Designing a minibinder against Maintenance system killer protein

The target is Maintenance system killer protein, with this sequence: MNKPIHITEMRKQLDIAAIRKQLVNLKCWKLKTGDIIEYKGWLVKSGHWRGGTHRLINPNNRQIREVRDVCIFEFMGAEIYM

Our starting binder has 71 residues: MSEKIEKLSKELDKLLDELYEEVYENPKFEKYHEEYIDKMEDLDEDDVEADLEIQLEFIKEILEKIEKAKS

Folding the sequences together gives this model.
């Protein structure tokens, strides 16, 4: 497990990944249920929102998912703290 | 999934990107945006037809609200 990173740094790394078209790995929970969702090897869409979300693209089938930044608890193998 | 559905999915995705510029800093759309995220979280990873239905409903709500603002 990589050293934990602060959510602000994670948000910056998500924005960088979007610009550089780099794949990300992250884990988050569903807001309604608390169930864990894992995204392995997804692209990030540009245009980070002030509303605190990022959109992810599955490069294999082009599905779009939107994740709430505060629900992400692991990013690129590092735990997220606030 | 059929080739036609995949093509329509890409077109809706592109339209959603264009509409997101109108949505992202507008509190009038916040509730619809939150509902969209919640519904997408409930879907199975491979259910592209359900993705299209929820994306279309979200776009429809945004367009209807934009139309009302123009009148």
């Amino acid at each position: 497990m990589n050293k934990p990173i602060h959510i602000t740094e994670m948000r910056k790394q998500l924005d960088i990944a979007a610009i550089r078209k780099q794949l990300v790995n992250l884990k988050c929970w569903k807001l309604k249920t608390g169930d864990i969702i894992e995204y392995k090897g997804w692209l990030v869409k540009s245009g980070h929102w002030r509303g605190g979300t990022h959109r992810l693209i599955n490069p294999n089938n082009r599905q779009i998912r939107e994740v709430r930044d505060v629900c992400i608890f692991e990013f690129m193998g590092a735990e997220i703290y606030m | 999934m059929s080739e036609k559905i995949e093509k329509l999915s890409k077109e809706l995705d592109k339209l959603l990107d264009e509409l997101y510029e109108e949505v992202y800093e507008n509190p009038k759309f916040e509730k619809y945006h939150e509902e969209y995220i919640d519904k997408m979280e409930d879907l199975d990873e491979d259910d592209v037809e359900a993705d299209l239905e929820i994306q279309l409903e979200f776009i429809k709500e945004i367009l209807e609200k934009i139309e009302k603002a123009k009148s």

The structures here, and every verdict on whether a change strengthens, weakens or maintains binding, come from computation rather than measurement.

We begin with D38->Y in the binder's second helix, taking the starting design as the reference. Computed binding goes down sharply. The aspartate rests against target K32 and forms a salt bridge with target R68, while the tyrosine variant cannot be placed reliably on the target. A bulky ring may fit poorly between these basic side chains. We keep D38.

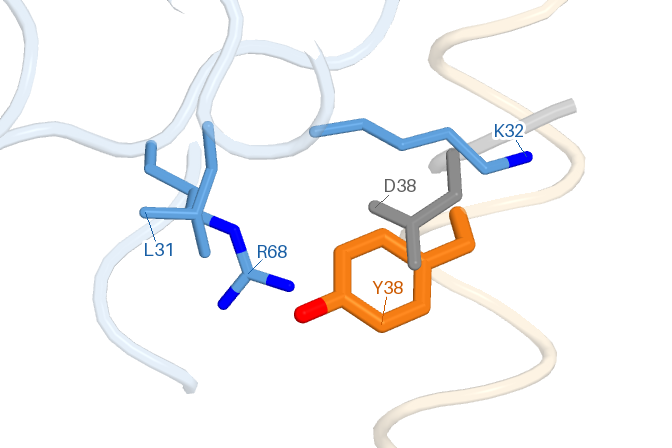
D38->Y near target L31, K32 and R68, with the old side chain in gray, the new one in orange and target residues in blue. In every panel, a dashed line is a polar contact in that particular model; the discussion ignores those that don't recur across predictions.

Next come D13->P in the first helix, D42->S in the second and D47->F in a loop. Computed binding goes down. In the reference, D13 lies against target I64, while D42 and D47 only graze target K30 and Q63, respectively. The variant has no trustworthy bound structure. Proline may disturb the helix, but we cannot separate it from its companions, and all three are dropped.

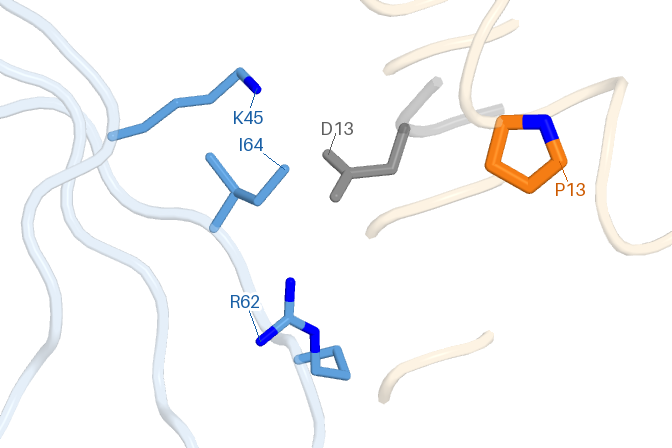
D13->P beside target K45, R62 and I64.

With K10->D, M40->Q and E45->L together, computed binding goes down a long way. Binder K10 in the first helix meets target R62, M40 in the second meets target R65, and loop residue E45 makes a backbone hydrogen bond to target Q63. What replaces those contacts is too uncertain to show which change does the harm. The starting design remains the reference.

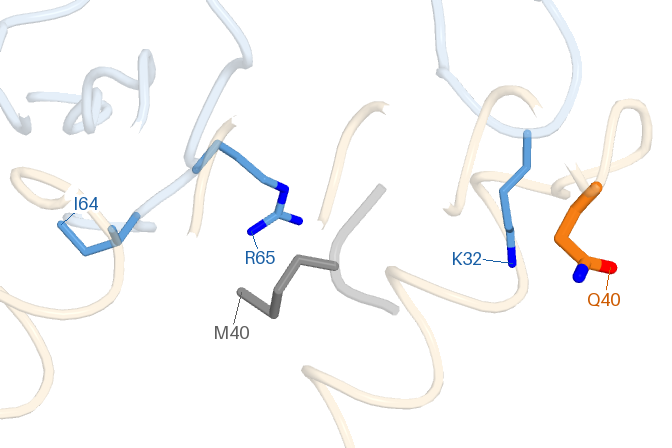
M40->Q, with the variant laid onto the earlier design's pose, near target K32, I64 and R65.

Now we pair M40->Q with E6->M in the first helix, and computed binding goes up. Q40 keeps methionine's contact with target R65 and adds a hydrogen bond to the backbone of target E66, a job well suited to an amide. E6 had no lasting contact, whereas M6 brushes target N60, N61 and R62. Elsewhere, binder M1 reaches target N61, S9 hydrogen-bonds to the backbone of target R62, and D13 forms a salt bridge with target K45. Either change could contribute, and both enter the reference.

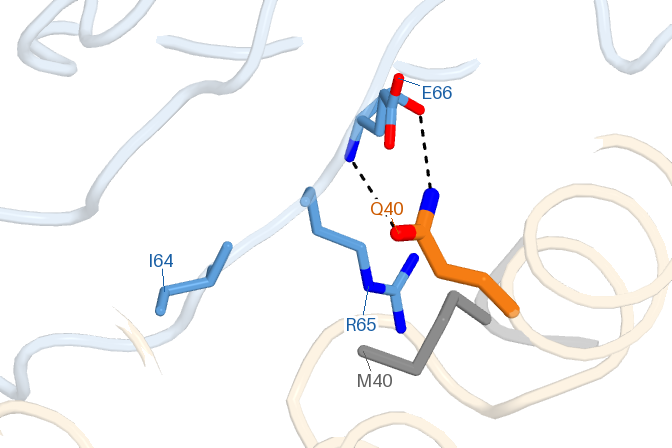
M40->Q alongside target I64, R65 and E66.

The combination of E25->D, E41->D and E45->R sends computed binding steeply down. Binder E25 only skims target H48, W49 and R50, and E45 contacts target I37 and Q63. E41, in the second helix, is more deeply involved, with backbone-mediated hydrogen bonds to target K30 and L31 and a salt bridge to target R68. Aspartate keeps the charge but may be too short to span that site. This is only an inference, since the variant has no dependable placement. We discard it.

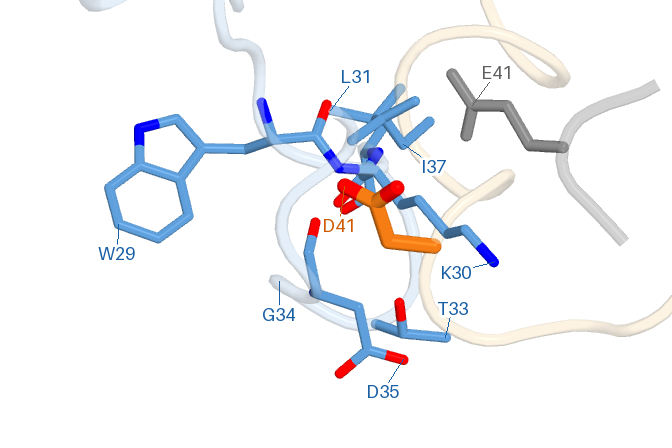
E41->D, overlaid on the earlier design's pose, with target W29, K30, L31 and I37 among the residues drawn.

For Q40->N with Q55->K, computed binding goes down. The shorter N40 still meets target R65 and hydrogen-bonds to the target backbone at I64 and E66. In the third helix, K55 gives up a faint contact with target I64. Some contacts appear around binder positions 41 to 43, but those recently gained by M1, S9 and D13 vanish. A richer local network may therefore come at a cost farther away. The reference stands.

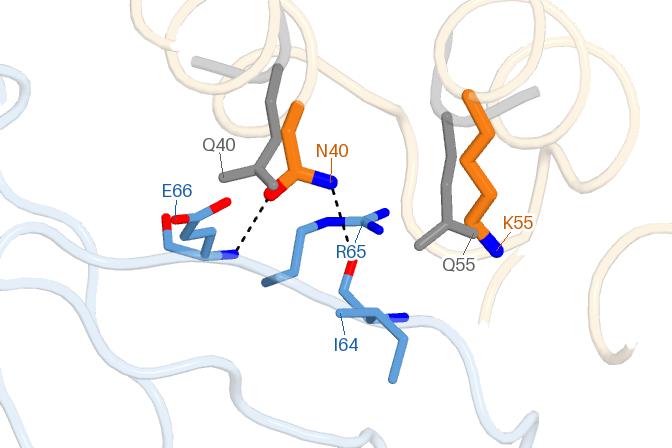
Q40->N and Q55->K with target I64, R65 and E66.

Take Y24->H, H33->M and D44->T. Here computed binding goes down heavily. Binder Y24 and H33, on neighboring helices, both lie against target W49 and E66 and hydrogen-bond to that glutamate, while D44 makes a backbone hydrogen bond to target R65. Methionine cannot supply histidine's side-chain bond, which may matter, but the variant's position is too uncertain to tell. None of these changes is kept.

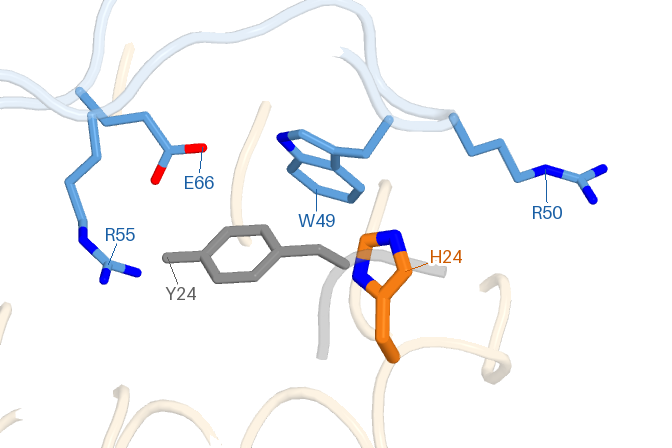
Y24->H, superimposed on the earlier design's pose, near target W49, R50, R55 and E66.

At the same first-helix position, we try Y24->D alone. Computed binding goes up. The aspartate gives up tyrosine's hydrogen bond to target E66, settles against target H48 and W49, and hydrogen-bonds to the backbone of that tryptophan. Binder L16 also gains a contact with target I64. A small hydrogen-bond acceptor plausibly suits this stretch of backbone and lets the helix sit better. The credit belongs to D24, which joins the reference.

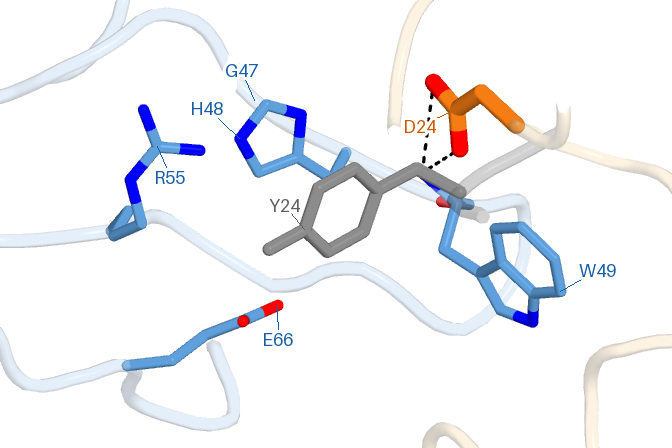
Y24->D among target G47, H48, W49, R55 and E66.

When M6->N accompanies the loop changes D44->Y and E45->Y, computed binding goes down. Both tyrosines preserve the loop's backbone hydrogen bonds, and Y45 adds one to target R65. However, N6 has only a glancing contact with target N61, where methionine sat more closely, and binder M1, K10 and Y20 lose their contacts with target N61, R62 and H48, respectively. Those losses may outweigh the gains, and we leave this variant behind.

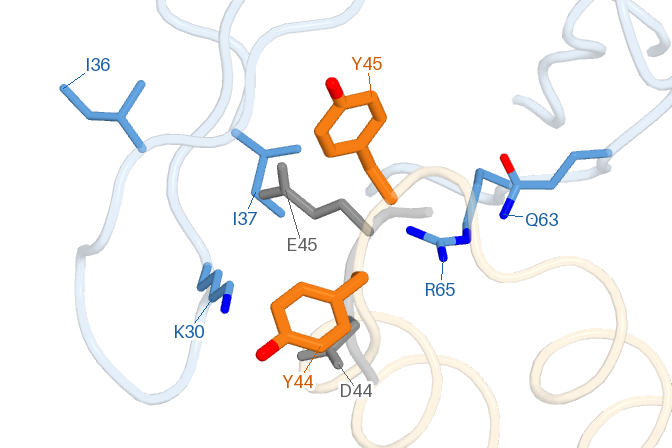
E45->Y and D44->Y with target K30, I36, I37, Q63 and R65.

The next variant carries M1->P, D13->S and I54->K, and computed binding goes up. At the binder's tip, P1 retains contact with target N61 and adds target R62. S13 trades aspartate's salt bridges with target K45, R55 and R62 for a backbone hydrogen bond to target R55. Position 54, in the third helix, has no steady partner either way. Meanwhile, binder L12 meets target I64, V48 meets target N61, and D24 forms a salt bridge with target R50. Better overall seating may compensate for the lost charge pairs. All three changes go forward together.

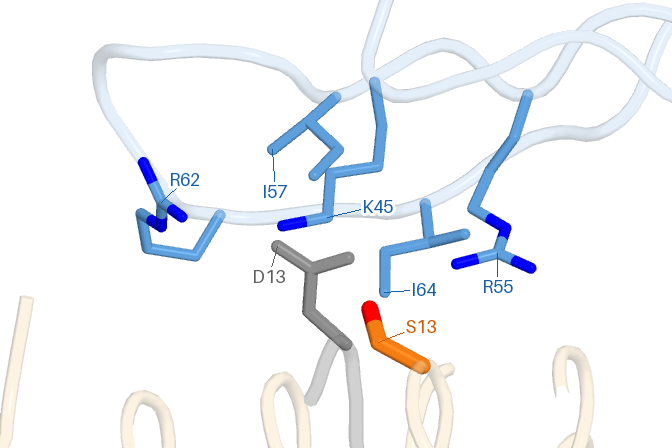
D13->S surrounded by target K45, R55, I57, R62 and I64.

The single loop change D46->P leaves computed binding about level. Neither residue engages the target consistently. The salt bridge between binder D24 and target R50 disappears, which suggests that it contributes little. The reference keeps D46.

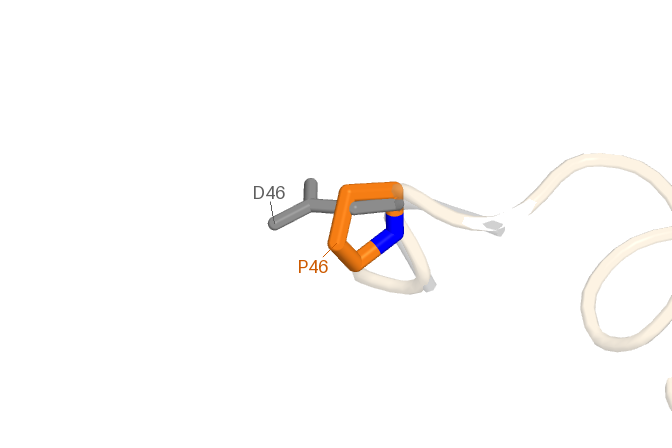
D46->P, with no target residue close enough to be drawn.

Reversing a charge in the second helix with E30->K makes little difference to computed binding. The glutamate only brushes target G51, while the lysine rests against it. Binder Y20 and E34 gain hydrogen bonds to target R55 and R68, respectively, yet these additions bring no clear benefit, and the change is not adopted.

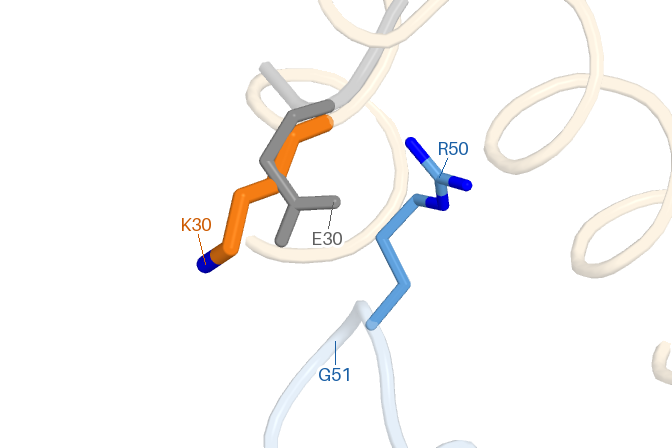
E30->K next to target R50 and G51.

Staying in that helix, we make H33->N and D38->R. Computed binding goes down. H33 lies against target T53 and hydrogen-bonds to target E66, but the shorter N33 loses that bond and makes only faint contacts. R38 loses aspartate's contacts with target K32 and R68, as we might expect of a long, positive side chain beside basic residues. Either loss could explain the result, so H33 and D38 both stay.

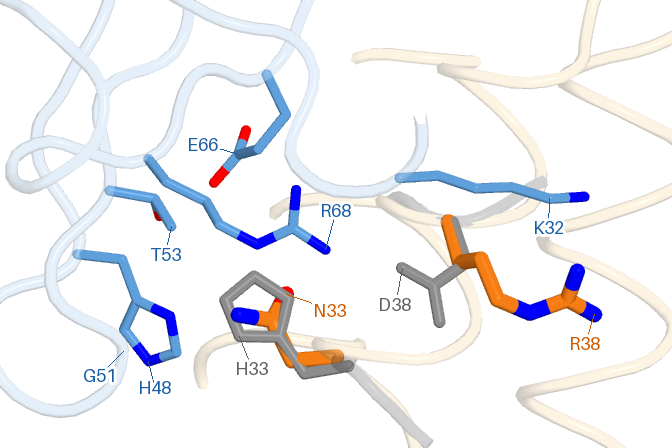
H33->N and D38->R with target K32, H48, G51, T53, E66 and R68.

With S13->N, E34->L and D38->N, computed binding holds roughly steady. N13 keeps the backbone bond to target R55, adds a further hydrogen bond to it and touches target K45. L34 lies against target L31 and R68, and N38 stays against target K32. Both acids' salt bridges to target R68 are gone, so either they are dispensable or the new contacts make up for them. The reference is unchanged.

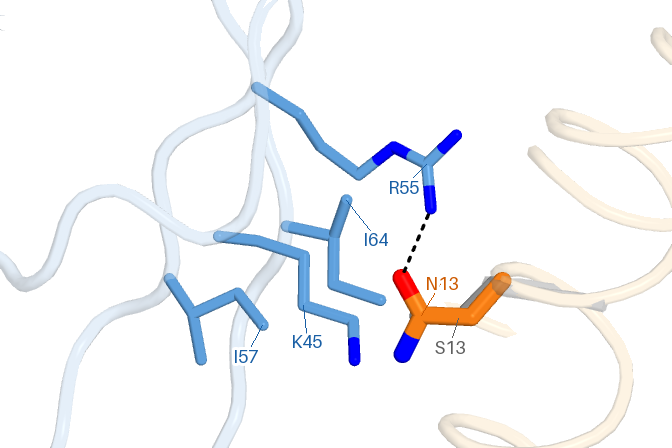
S13->N near target K45, R55, I57 and I64.

Now consider L16->R, D24->Q and E41->I. Computed binding goes down by a wide margin. In the first helix, R16 gains a salt bridge to target E66 but puts a positive charge beside target R55, where leucine was a neutral neighbor. Q24 loses aspartate's bonds to target H48 and R50. I41 touches target I37 but abandons the polar network with target K30, L31 and R68. Each is a plausible liability, and none is retained.

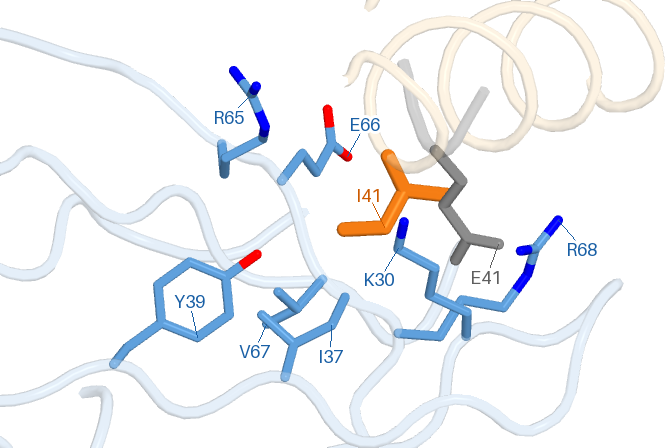
E41->I with target K30, I37, R65 and R68 among the residues drawn.

We turn to Y20->H in the first helix, with V48->P and Q55->N in the third. Computed binding goes up. H20 keeps tyrosine's contact with target H48 and its hydrogen bond to target E66, but leaves target R55. P48 stays against target N61 while releasing target Q63, and N55 preserves the bond to the backbone of target I64. Binder E34 gains a backbone hydrogen bond to target R68, and L43 meets target R65. These modest shifts do not single out a cause. The variant becomes the reference.

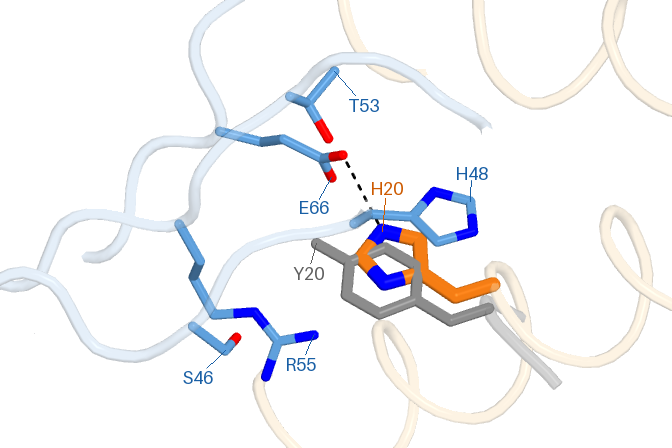
Y20->H facing target S46, H48, T53, R55 and E66.

After M6->E, H20->W and I37->Q, computed binding is much the same. E6 adds a salt bridge to target R62, and the larger W20 spreads onto target G51 and T53 while still hydrogen-bonding to target E66. In the second helix, Q37 keeps isoleucine's contact with target R68 but loses that with target E66. Gains and losses may cancel, and we stay with the reference.

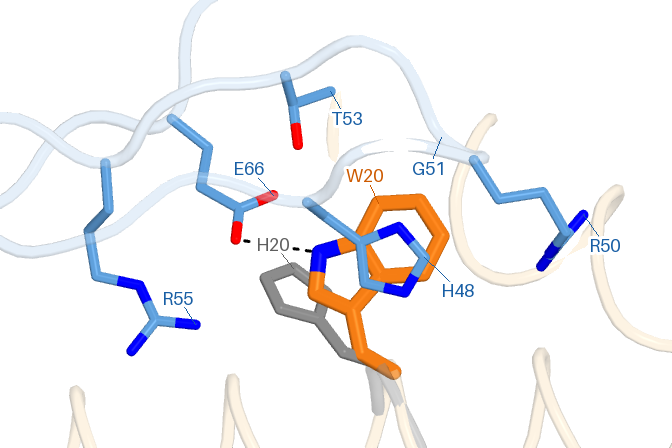
H20->W amid target H48, R50, G51, T53, R55 and E66.

Pairing I5->V with L43->E also leaves computed binding essentially where it was. In the first helix, valine meets target R62 just as isoleucine does. In the loop, E43 loses leucine's contact with target R65 and finds no stable partner, despite its complementary charge. The interface seems to tolerate the pair, but neither is carried forward.

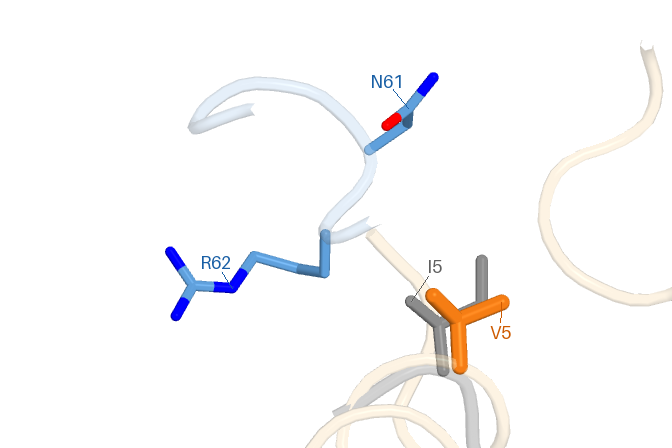
I5->V beside target N61 and R62.

The best design overall carries M1->P, E6->M, D13->S, Y20->H, Y24->D, M40->Q, V48->P, I54->K and Q55->N, and its computed binding is far above that of the start. Its sequence is: PSEKIMKLSKELSKLLDELHEEVDENPKFEKYHEEYIDKQEDLDEDDPEADLEKNLEFIKEILEKIEKAKS

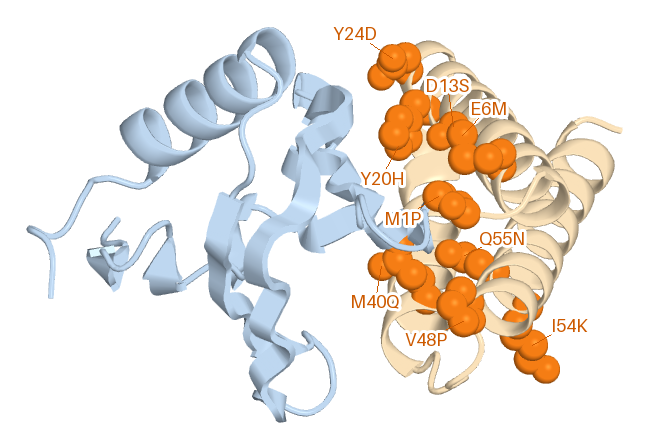
The whole final complex, with the target in pale blue, the binder in pale orange and side chains that differ from the start as orange spheres.

So what does this target want? The predictions favor a binder that follows the target's strand from R62 to R68, lying against its side chains and hydrogen-bonding to its backbone. Binder S9, Q40 and N55 supply those bonds through hydroxyl or amide groups, while nonpolar P1, I5, M6, L12 and I37 provide close contact. Target E66 is best served by rings that donate hydrogen bonds: histidine at binder position 33, and histidine at 20, where tryptophan also appears acceptable. At binder position 24, near target H48, aspartate is favored, the only improvement traced to a single change.

Around target K30, K32 and R68, the predictions favor a full-length glutamate at binder position 41 and a compact polar residue at 38. They argue against tyrosine at 38 and, less certainly because the changes came in groups, against arginine at 16 or 38, a shorter or nonpolar residue at 41, the loss of H33, and proline at 13. Although this target surface is rich in basic residues, computed binding can survive the loss of salt bridges, so a side chain's size and reach deserve as much attention as its charge.